# Substitutions in an antibody Fv against the elastase inhibitor AFLEI

The target is the elastase inhibitor AFLEI from Aspergillus flavus.

Target sequence: DPATCEKEAQFVKQELIGQPYTDAVANALQSNPIRVLHPGDMITMEYIASRLNIQVNENNEIISAHCA

Starting Fv, numbered sequentially along each chain: VH: QVQLVQSGAEVKKPGASVKVSCKGSGYTSRVYAMHWVRQAPGQRLEWIGEIFAYLGTTKYNQKFKGRVTLTVDISASTAYMELSSLRSEDTAVYYCARLEIVTSSEIWGQGTLVTVSS VL: DVVMTQSPLSLPVTPGEPASISCRSSQSLLNNEGFNLLNWYLQKPGQSPQLLIYGASNRASGVPDRFSGSGSGTDFTLKISRVEAEDVGVYYCMQSLQTPYTFGQGTKVEIK

Structure prediction before any mutation:
């Protein structure tokens, strides 16, 4: 659901930047699918409005989120 | 110090509803999930559902088929569980448990005995 | 539903001795990120449950280091290296991979 994804992307950006991506974070989110992007990952270019992308750094800390 | 304090014991007749409150104190974050779990006499723990306070989203055990409603009053730091159409098998101690999403810390309330009898 | 099976169901212990509790799940508890979504709880007599271990092996804050968790997938173990009198109660494992979250039957640990 794109609306759920947008709401959760804003939540992550507002509350979780700088925090590690953990099982508690994953369980708090209802977006489907969720894609966790690590440094160096090859990223598919298709657009999926309901897919929540969570970008983490090399220390597994959340640095951004968006729907695509 | 953080703690969860639940409302007092309830005695109900079959068909009634009960609303159990769970008030947090000492907390500084509003990013948490509140779980509800019950334990019938002599039985294992049974998960009822959870509410994510910040987003208001819920997950329910389908066993309860819409008889349970979970809510949170953020400004009062209080979560509520309402269980309707009570039956004798709903007699149990009901617990709230607060999971801090960032730290994975989890604290349980003291429990609320709900007795359903005619 | 994911079925959680504990063994033993009753565990009499002598203080100072080690104890070990097994928990098996009917399906793997590994999620897509490699987390084992398995917790251990202790319910002391007359008290609410308290979290001991989360994510199969992470000790919760304030839990003594004599408690440890291990395992992955479907087979998990809680160990107490040196049992103390205050450790008596019922121990539960719980999975949080899929709803409904489910608990094991419990293992009653008591002093013999």
């Amino acid at each position: 659901d794109p609306a759920t994804c947008e709401k959760e992307a804003q939540f992550v950006k507002q509350e979780l930047i700088g925090q590690p991506y953990t099982d508690a974070v994953a369980n708090a989110l209802q977006s489907n699918p969720i894609r966790v992007l690590h440094p160096g990952d090859m990223i598919t270019m298709e657009y999926i409005a309901s897919r929540l992308n969570i970008q983490v750094n090399e220390n597994n800390e959340i640095i951004s989120a968006h729907c695509a | 110090q953080v703690q969860l304090v639940q409302s007092g014991a309830e005695v109900k007749k079959p068909g009634a509803s009960v609303k159990v409150s769970c008030k947090g104190s000492g907390y500084t974050s509003r990013v948490y999930a509140m779980h509800w779990v019950r334990q019938a006499p002599g039985q294992r723990l049974e998960w009822i559902g959870e509410i994510f306070a910040y987003l208001g989203t819920t997950k329910y055990n389908q066993k309860f088929k819409g008889r349970v409603t979970l809510t949170v009053d953020i400004s009062a730091s209080t979560a509520y569980m309402e269980l309707s159409s009570l039956r004798s098998e709903d007699t149990a101690v009901y617990y709230c448990a607060r999971l801090e999403i960032v730290t994975s810390s989890e604290i349980w309330g003291q429990g609320t005995l709900v007795t359903v009898s005619s | 539903d994911v079925v959680m099976t504990q063994s033993p169901l009753s565990l009499p212990v002598t203080p100072g001795e080690p104890a070990s509790i097994s928990c098996r799940s009917s399906q793997s508890l590994l999620n897509n990120e490699g987390f084992n979504l398995l917790n251990w709880y202790l319910q002391k007599p007359g008290q609410s449950p308290q979290l001991l271990i989360y994510g199969a092996s992470n000790r919760a804050s304030g839990v003594p280091d004599r408690f440890s968790g291990s395992g992955s997938g479907t087979d998990f173990t809680l160990k107490i290296s040196r049992v103390e009198a205050e450790d008596v109660g019922v121990y539960y494992c719980m999975q949080s991979l899929q709803t409904p979250y489910t608990f094991g039957q419990g293992t009653k640990v008591e002093i013999k």

Every structure and every change in binding described here is a computed prediction, not a measurement.

## Heavy-chain A33I and light-chain S96T

Problem. Heavy-chain A33 (CDR-H1) has no stable target contact, and light-chain S96 (CDR-L3) grazes target N27. How is the A33I/S96T mutant predicted to fare against its parent, the starting Fv?

Solution. It fares far better and becomes the parent. I33 rests on target A28, and T96 hydrogen-bonds to target N27, including through the backbone. Filling a gap and securing a polar contact may both help.

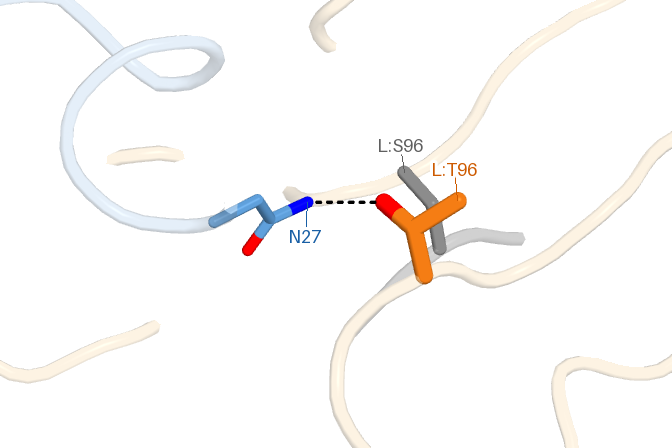
Light-chain S96T beside target N27, with the old side chain gray, the new one orange and the target blue. The close-ups each come from a single predicted structure, whose polar contacts are dashed; the text follows the consensus of the predictions, so the two can differ.

## Heavy-chain Y54Q

Problem. Heavy-chain Y54 (CDR-H2) lies against target F11 and E15 and hydrogen-bonds to target Q14 and E15. Is weaker binding predicted for Y54Q?

Solution. Yes, far weaker binding is predicted, and the parent stays. No reliable bound pose emerges. Plausibly the ring's packing is lost with nothing to compensate.

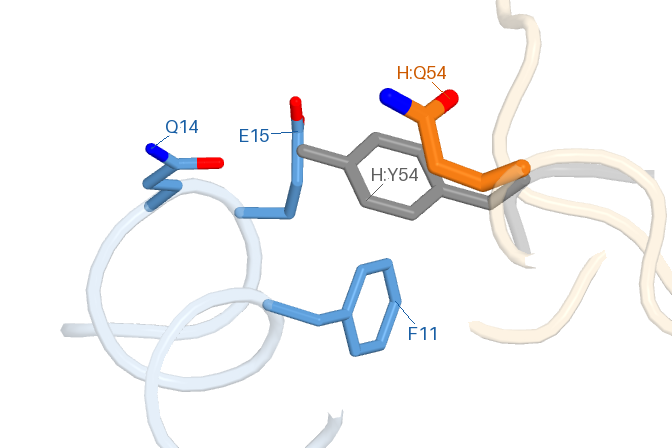
Heavy-chain Y54Q with target F11, Q14 and E15.

## Heavy-chain T57L and V102L

Problem. Heavy-chain T57 (CDR-H2) brushes target Q30, and heavy-chain V102 (CDR-H3) sits against target Q19. Estimate whether T57L with V102L improves, impairs or maintains predicted binding.

Solution. The pair likely maintains predicted binding and is not kept. L102 still meets target Q19, while L57 only skims target T4, E8 and Q30, so the added bulk seems to bury little.

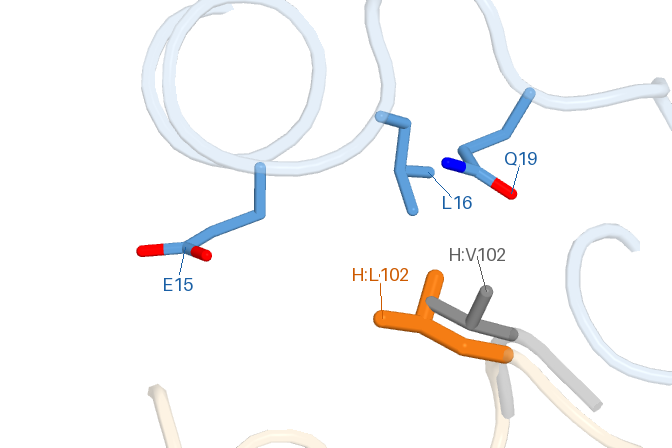
Heavy-chain V102L with target E15, L16 and Q19.

## Light-chain L37N

Problem. Light-chain L37 (CDR-L1) leans on target D23. How does L37N compare with the parent in predicted binding?

Solution. It fares about equally, and the parent stays. N37 hydrogen-bonds to target N27 instead, apparently an even exchange of packing for a polar contact.

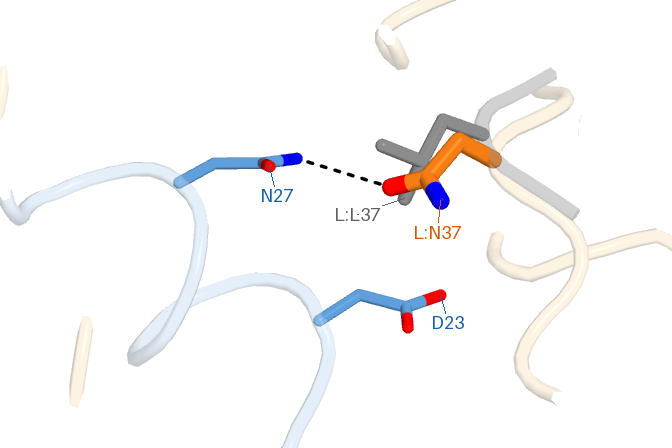
Light-chain L37N with target D23 and N27.

## Heavy-chain Y54R and light-chain T96Y

Problem. Heavy-chain Y54 engages target F11, Q14 and E15, and light-chain T96 hydrogen-bonds to target N27. Would one expect Y54R with T96Y to bind less well?

Solution. Yes, weaker binding is expected, so both are dropped. R54 keeps target F11 and Q14 and forms a salt bridge with E15. Y96 adds target D23 but retains only the backbone bond to N27. These contacts look reasonable and do not explain the decline.

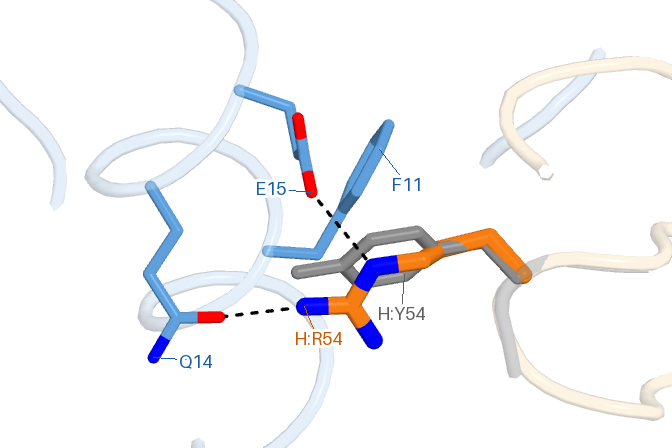
Heavy-chain Y54R with target F11, Q14 and E15.

## Heavy-chain Y54G and light-chain L37S

Problem. Heavy-chain Y54 spans target F11, Q14 and E15, and light-chain L37 contacts target D23. Does Y54G with L37S improve, impair or maintain predicted binding?

Solution. It is predicted to impair binding greatly, and the parent stays. G54 hardly reaches target F11, and S37 hydrogen-bonds to target D23. The pose shifts, and CDR-L1 loses packing against target T22 and V36. Shrinking two supports at once may unseat the Fv.

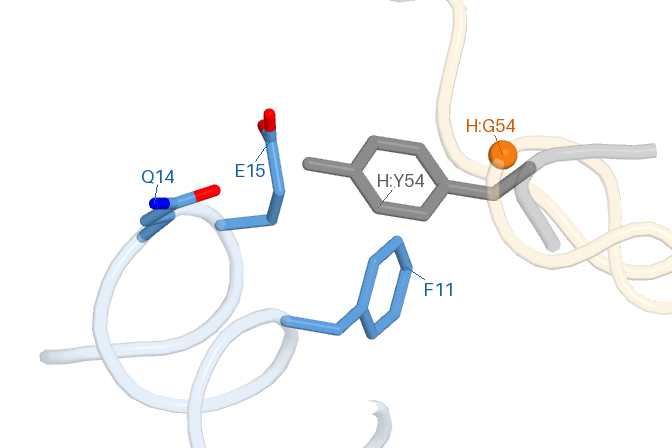
Heavy-chain Y54G with target F11, Q14 and E15.

## Light-chain T96S and Y101H

Problem. In CDR-L3, light-chain T96 hydrogen-bonds to target N27, which light-chain Y101 touches lightly. How is T96S with Y101H predicted to fare?

Solution. About equally, so the parent stays. S96 keeps a hydrogen bond to target N27, and H101 has no lasting contact. Tolerance of serine hints that heavy-chain A33I matters more in the first mutant, although neither substitution is isolated.

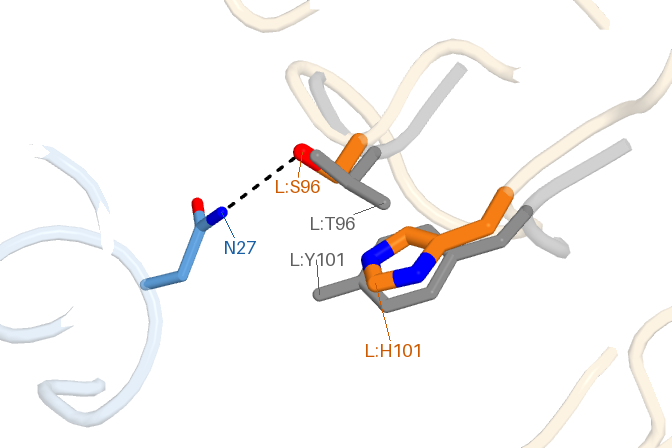
Light-chain T96S and Y101H with target N27.

## Heavy-chain V31N, Y54G and S104E

Problem. Heavy-chain V31 (CDR-H1) and Y54 both cover target F11 and E15, with the tyrosine also bonding to Q14 and E15. Heavy-chain S104 (CDR-H3) grazes target T22, D23 and A24. Is weaker binding predicted for V31N, Y54G and S104E together?

Solution. No, slightly better binding is predicted, and this mutant becomes the parent. N31 and G54 make only glancing contacts, but E104 settles against target T22, and heavy-chain L99 and I101 gain target A24 and L16 respectively. Closer CDR-H3 packing may offset the missing ring, though no single substitution can be credited.

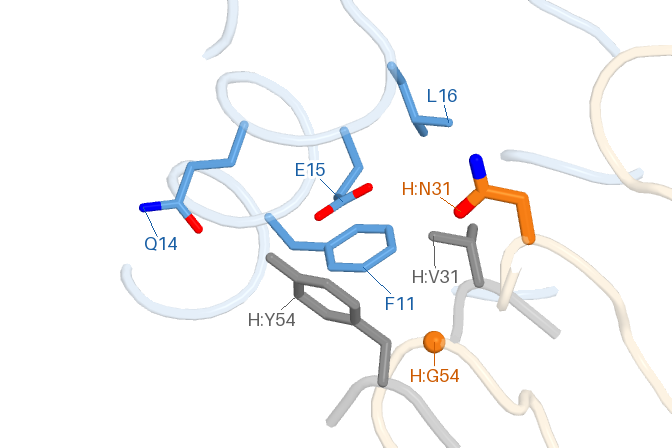
Heavy-chain Y54G and V31N with target F11, Q14, E15 and L16.

## Heavy-chain R30H, G54T and K59P

Problem. Heavy-chain R30 (CDR-H1) forms a salt bridge with target E15, heavy-chain G54 skims target F11, and heavy-chain K59 (CDR-H2) hydrogen-bonds to the target's N27 backbone. Estimate the combined effect of R30H, G54T and K59P.

Solution. They likely impair predicted binding severely and are dropped. The mutant cannot be placed reliably on the target. Losing two long, positive side chains could be responsible, as could backbone strain from proline or threonine.

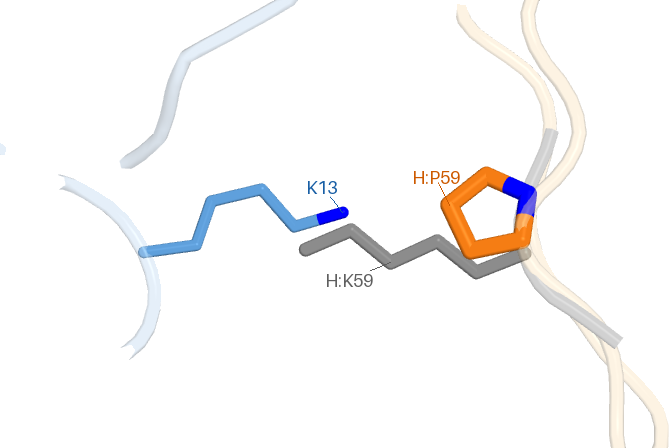
Heavy-chain K59P with target K13, the parent overlaid on the mutant's pose.

## Heavy-chain G54Y and V102H

Problem. Heavy-chain G54 scarcely meets target F11, and heavy-chain V102 rests on target Q19. How is G54Y with V102H predicted to fare?

Solution. It fares far worse, with no dependable pose, and the parent stays. Earlier parents accommodate Y54, so a poor fit of the polar histidine ring is a reasonable suspicion, although tyrosine may no longer suit this background.

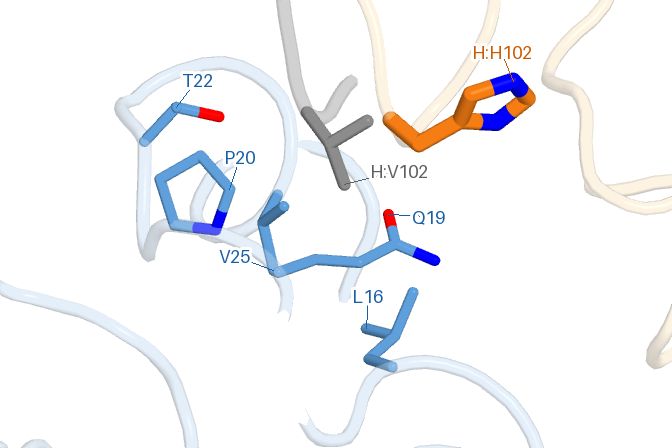
Heavy-chain V102H with target L16, Q19, P20, T22 and V25.

## Heavy-chain L55I and V102L

Problem. Heavy-chain L55 (CDR-H2) and V102 lie against target F11 and Q19 respectively. Would one expect L55I with V102L to bind less well?

Solution. Yes, far weaker binding is expected, and neither is kept. Both contacts persist and I55 adds target E8, but heavy-chain L99 and I101 lose contacts, and heavy-chain E104 nears the like-charged target D23. V102L is tolerated in an earlier pairing, which suggests, without proving, that isoleucine's branching disturbs the fit.

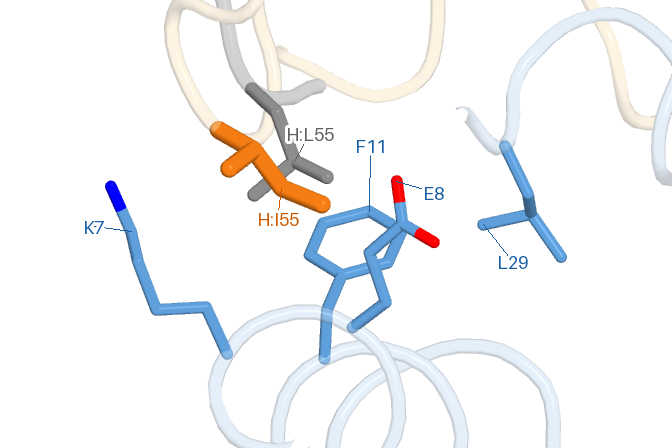
Heavy-chain L55I with target K7, E8, F11 and L29.

## Light-chain F35H

Problem. Light-chain F35 (CDR-L1) presses against target D23. Estimate whether F35H improves, impairs or maintains predicted binding.

Solution. It is predicted to improve binding greatly, and the mutant becomes the parent. H35 keeps the packing and adds a hydrogen bond to target D23, while bonds to target N27 and L29 form elsewhere. A ring that can donate a hydrogen bond probably suits a carboxylate better than a nonpolar ring does.

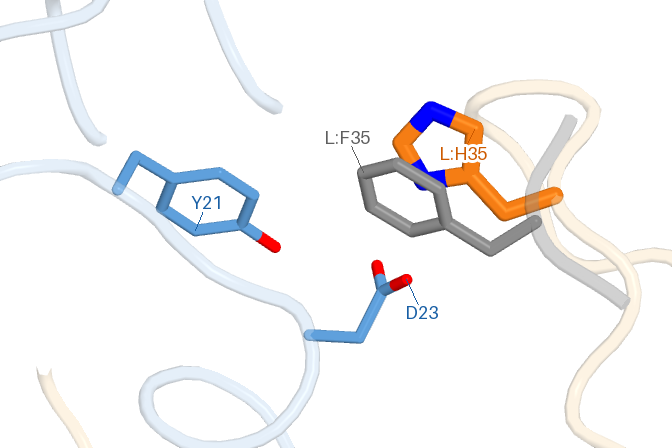
Light-chain F35H with target Y21 and D23.

## Heavy-chain K59H

Problem. Heavy-chain K59 hydrogen-bonds to the target backbone at N27 and L29 and lies along target Q30. How is K59H predicted to fare against the parent?

Solution. It fares far worse and is dropped. Modelling finds no trustworthy pose. Histidine, shorter and mostly neutral, probably cannot reach the carbonyls that lysine engages.

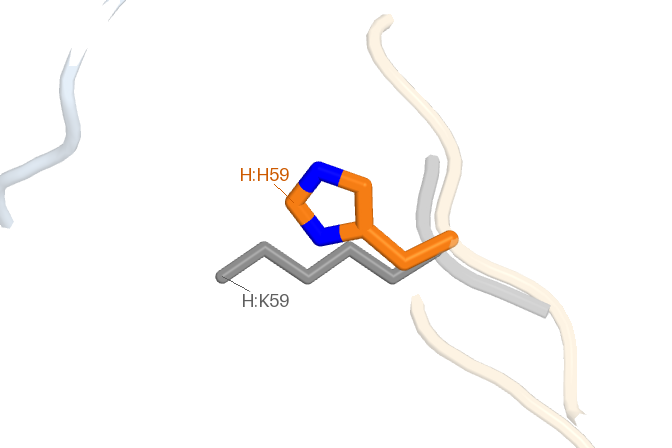
Heavy-chain K59H, with the parent overlaid on the mutant's pose.

## Heavy-chain E104R and light-chain N31K

Problem. Heavy-chain E104 rests on target T22 and A24, and light-chain N31 (CDR-L1) hydrogen-bonds to target D23. Is weaker binding predicted for E104R with N31K?

Solution. Yes, far weaker binding is predicted, and the parent stays. R104 forms a salt bridge with target D23, but K31 holds no steady contact, and heavy-chain R30 and K59 lose interactions. One new charge pair apparently cannot repay those losses.

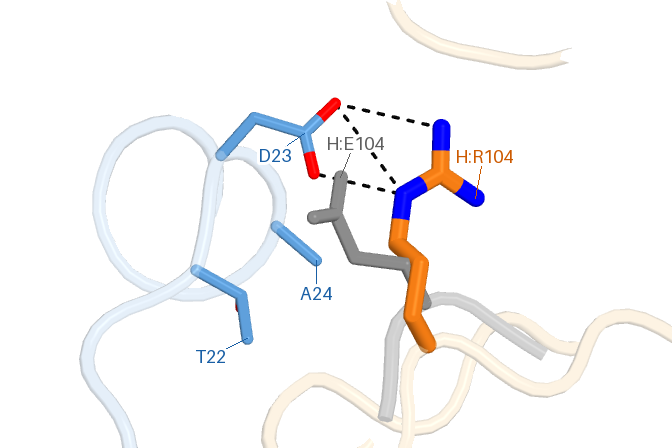
Heavy-chain E104R with target T22, D23 and A24.

## Heavy-chain N31F and G54V, and light-chain N31K

Problem. Heavy-chain N31 brushes target F11, E15 and L16, heavy-chain G54 skims target F11, and light-chain N31 bonds to target D23. Do heavy-chain N31F and G54V with light-chain N31K improve, impair or maintain predicted binding?

Solution. They likely impair predicted binding severely and are dropped. Heavy-chain F31 and V54 both cover target F11, but light-chain K31 only grazes target D23 and A26, and heavy-chain I101 loses some packing. Both mutants carrying light-chain N31K lose the asparagine's hydrogen bond, a plausible shared cause that neither isolates.

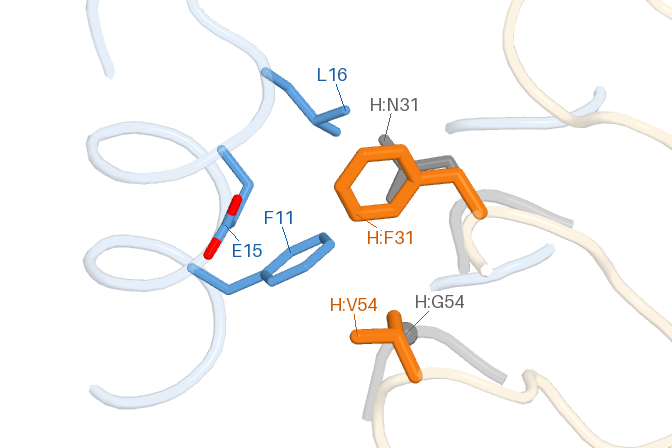
Heavy-chain N31F and G54V with target F11, E15 and L16.

## Heavy-chain N31G and G56E

Problem. Heavy-chain N31 lightly touches target F11, E15 and L16, while heavy-chain G56 (CDR-H2) has no stable contact. How is N31G with G56E predicted to fare?

Solution. It fares about equally, and the parent stays. Neither new residue holds on to the target, suggesting that these positions contribute little in this parent.

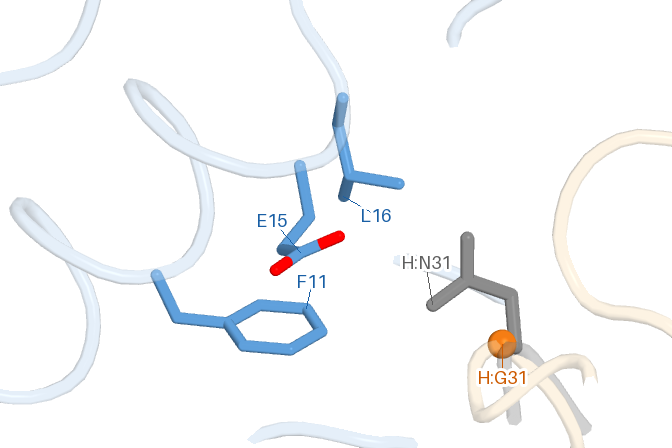
Heavy-chain N31G with target F11, E15 and L16.

## Heavy-chain I33V and I101K

Problem. Heavy-chain I33 meets target A28. Heavy-chain I101 (CDR-H3) nestles among target L16, A24, V25 and A28 and makes a backbone hydrogen bond to target T22. Would one expect I33V with I101K to bind less well?

Solution. Yes, far weaker binding is expected, and the parent stays. No convincing pose is found. Burying a charge in a nonpolar patch is the likelier cause, though the smaller valine may contribute.

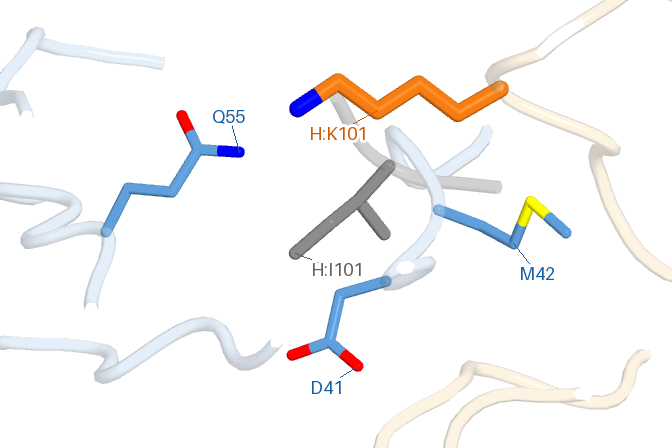
Heavy-chain I101K with target D41, M42 and Q55, the parent overlaid on the mutant's pose.

## Heavy-chain T57R

Problem. Heavy-chain T57 sits against target Q30. Estimate whether T57R improves, impairs or maintains predicted binding.

Solution. It likely impairs predicted binding and is not kept. R57 bonds to the target backbone at N27 and A28 and contacts target Q30. However, heavy-chain T58 and K59 lose bonds to target Q30 and L29, and heavy-chain R30 loses its salt bridge. Arginine may displace more than it adds.

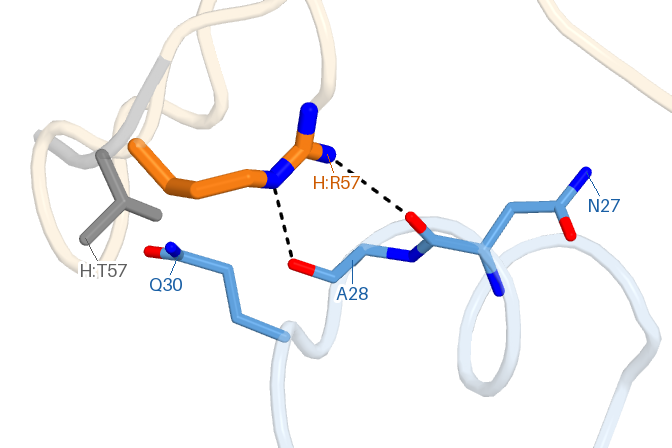
Heavy-chain T57R with target N27, A28 and Q30.

## Heavy-chain V31N, A33I, Y54G and S104E with light-chain F35H and S96T

The best design overall carries these substitutions. Its interface is modelled with confidence, and it is predicted to bind far better than the starting Fv.

Final sequence: VH: QVQLVQSGAEVKKPGASVKVSCKGSGYTSRNYIMHWVRQAPGQRLEWIGEIFAGLGTTKYNQKFKGRVTLTVDISASTAYMELSSLRSEDTAVYYCARLEIVTESEIWGQGTLVTVSS VL: DVVMTQSPLSLPVTPGEPASISCRSSQSLLNNEGHNLLNWYLQKPGQSPQLLIYGASNRASGVPDRFSGSGSGTDFTLKISRVEAEDVGVYYCMQTLQTPYTFGQGTKVEIK

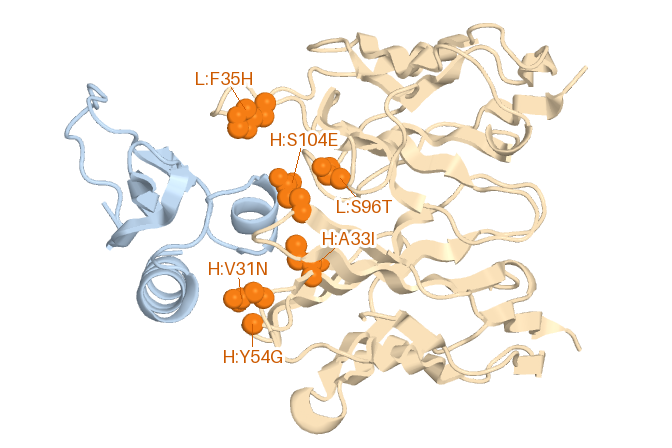
The whole final complex, with the target pale blue, the Fv pale orange and side chains that differ from the start as orange spheres.

The predictions favor nonpolar side chains over target F11, L16, A24, V25 and A28, supplied by heavy-chain I33, F52, L55, L99 and I101. Nearby, they favor aliphatic heavy-chain V102 against target Q19 and accommodate heavy-chain E104 against target T22 and A24.

Around this core they favor well-placed hydrogen bonds: light-chain N31 and H35 to target D23, a small hydroxyl-bearing residue at light-chain position 96 to target N27, and heavy-chain T58 and the long K59 to the target's N27 to Q30 stretch. Heavy-chain R30 adds a salt bridge to target E15.

They argue against shortening heavy-chain K59, crowding it with arginine at position 57, or removing heavy-chain Y54 without compensating packing. Less certainly, because the substitutions come in combination, they disfavor lysine at heavy-chain 101 or light-chain 31, histidine at heavy-chain 102 and isoleucine at heavy-chain 55. A new contact is worth little in these predictions if it costs the established ones.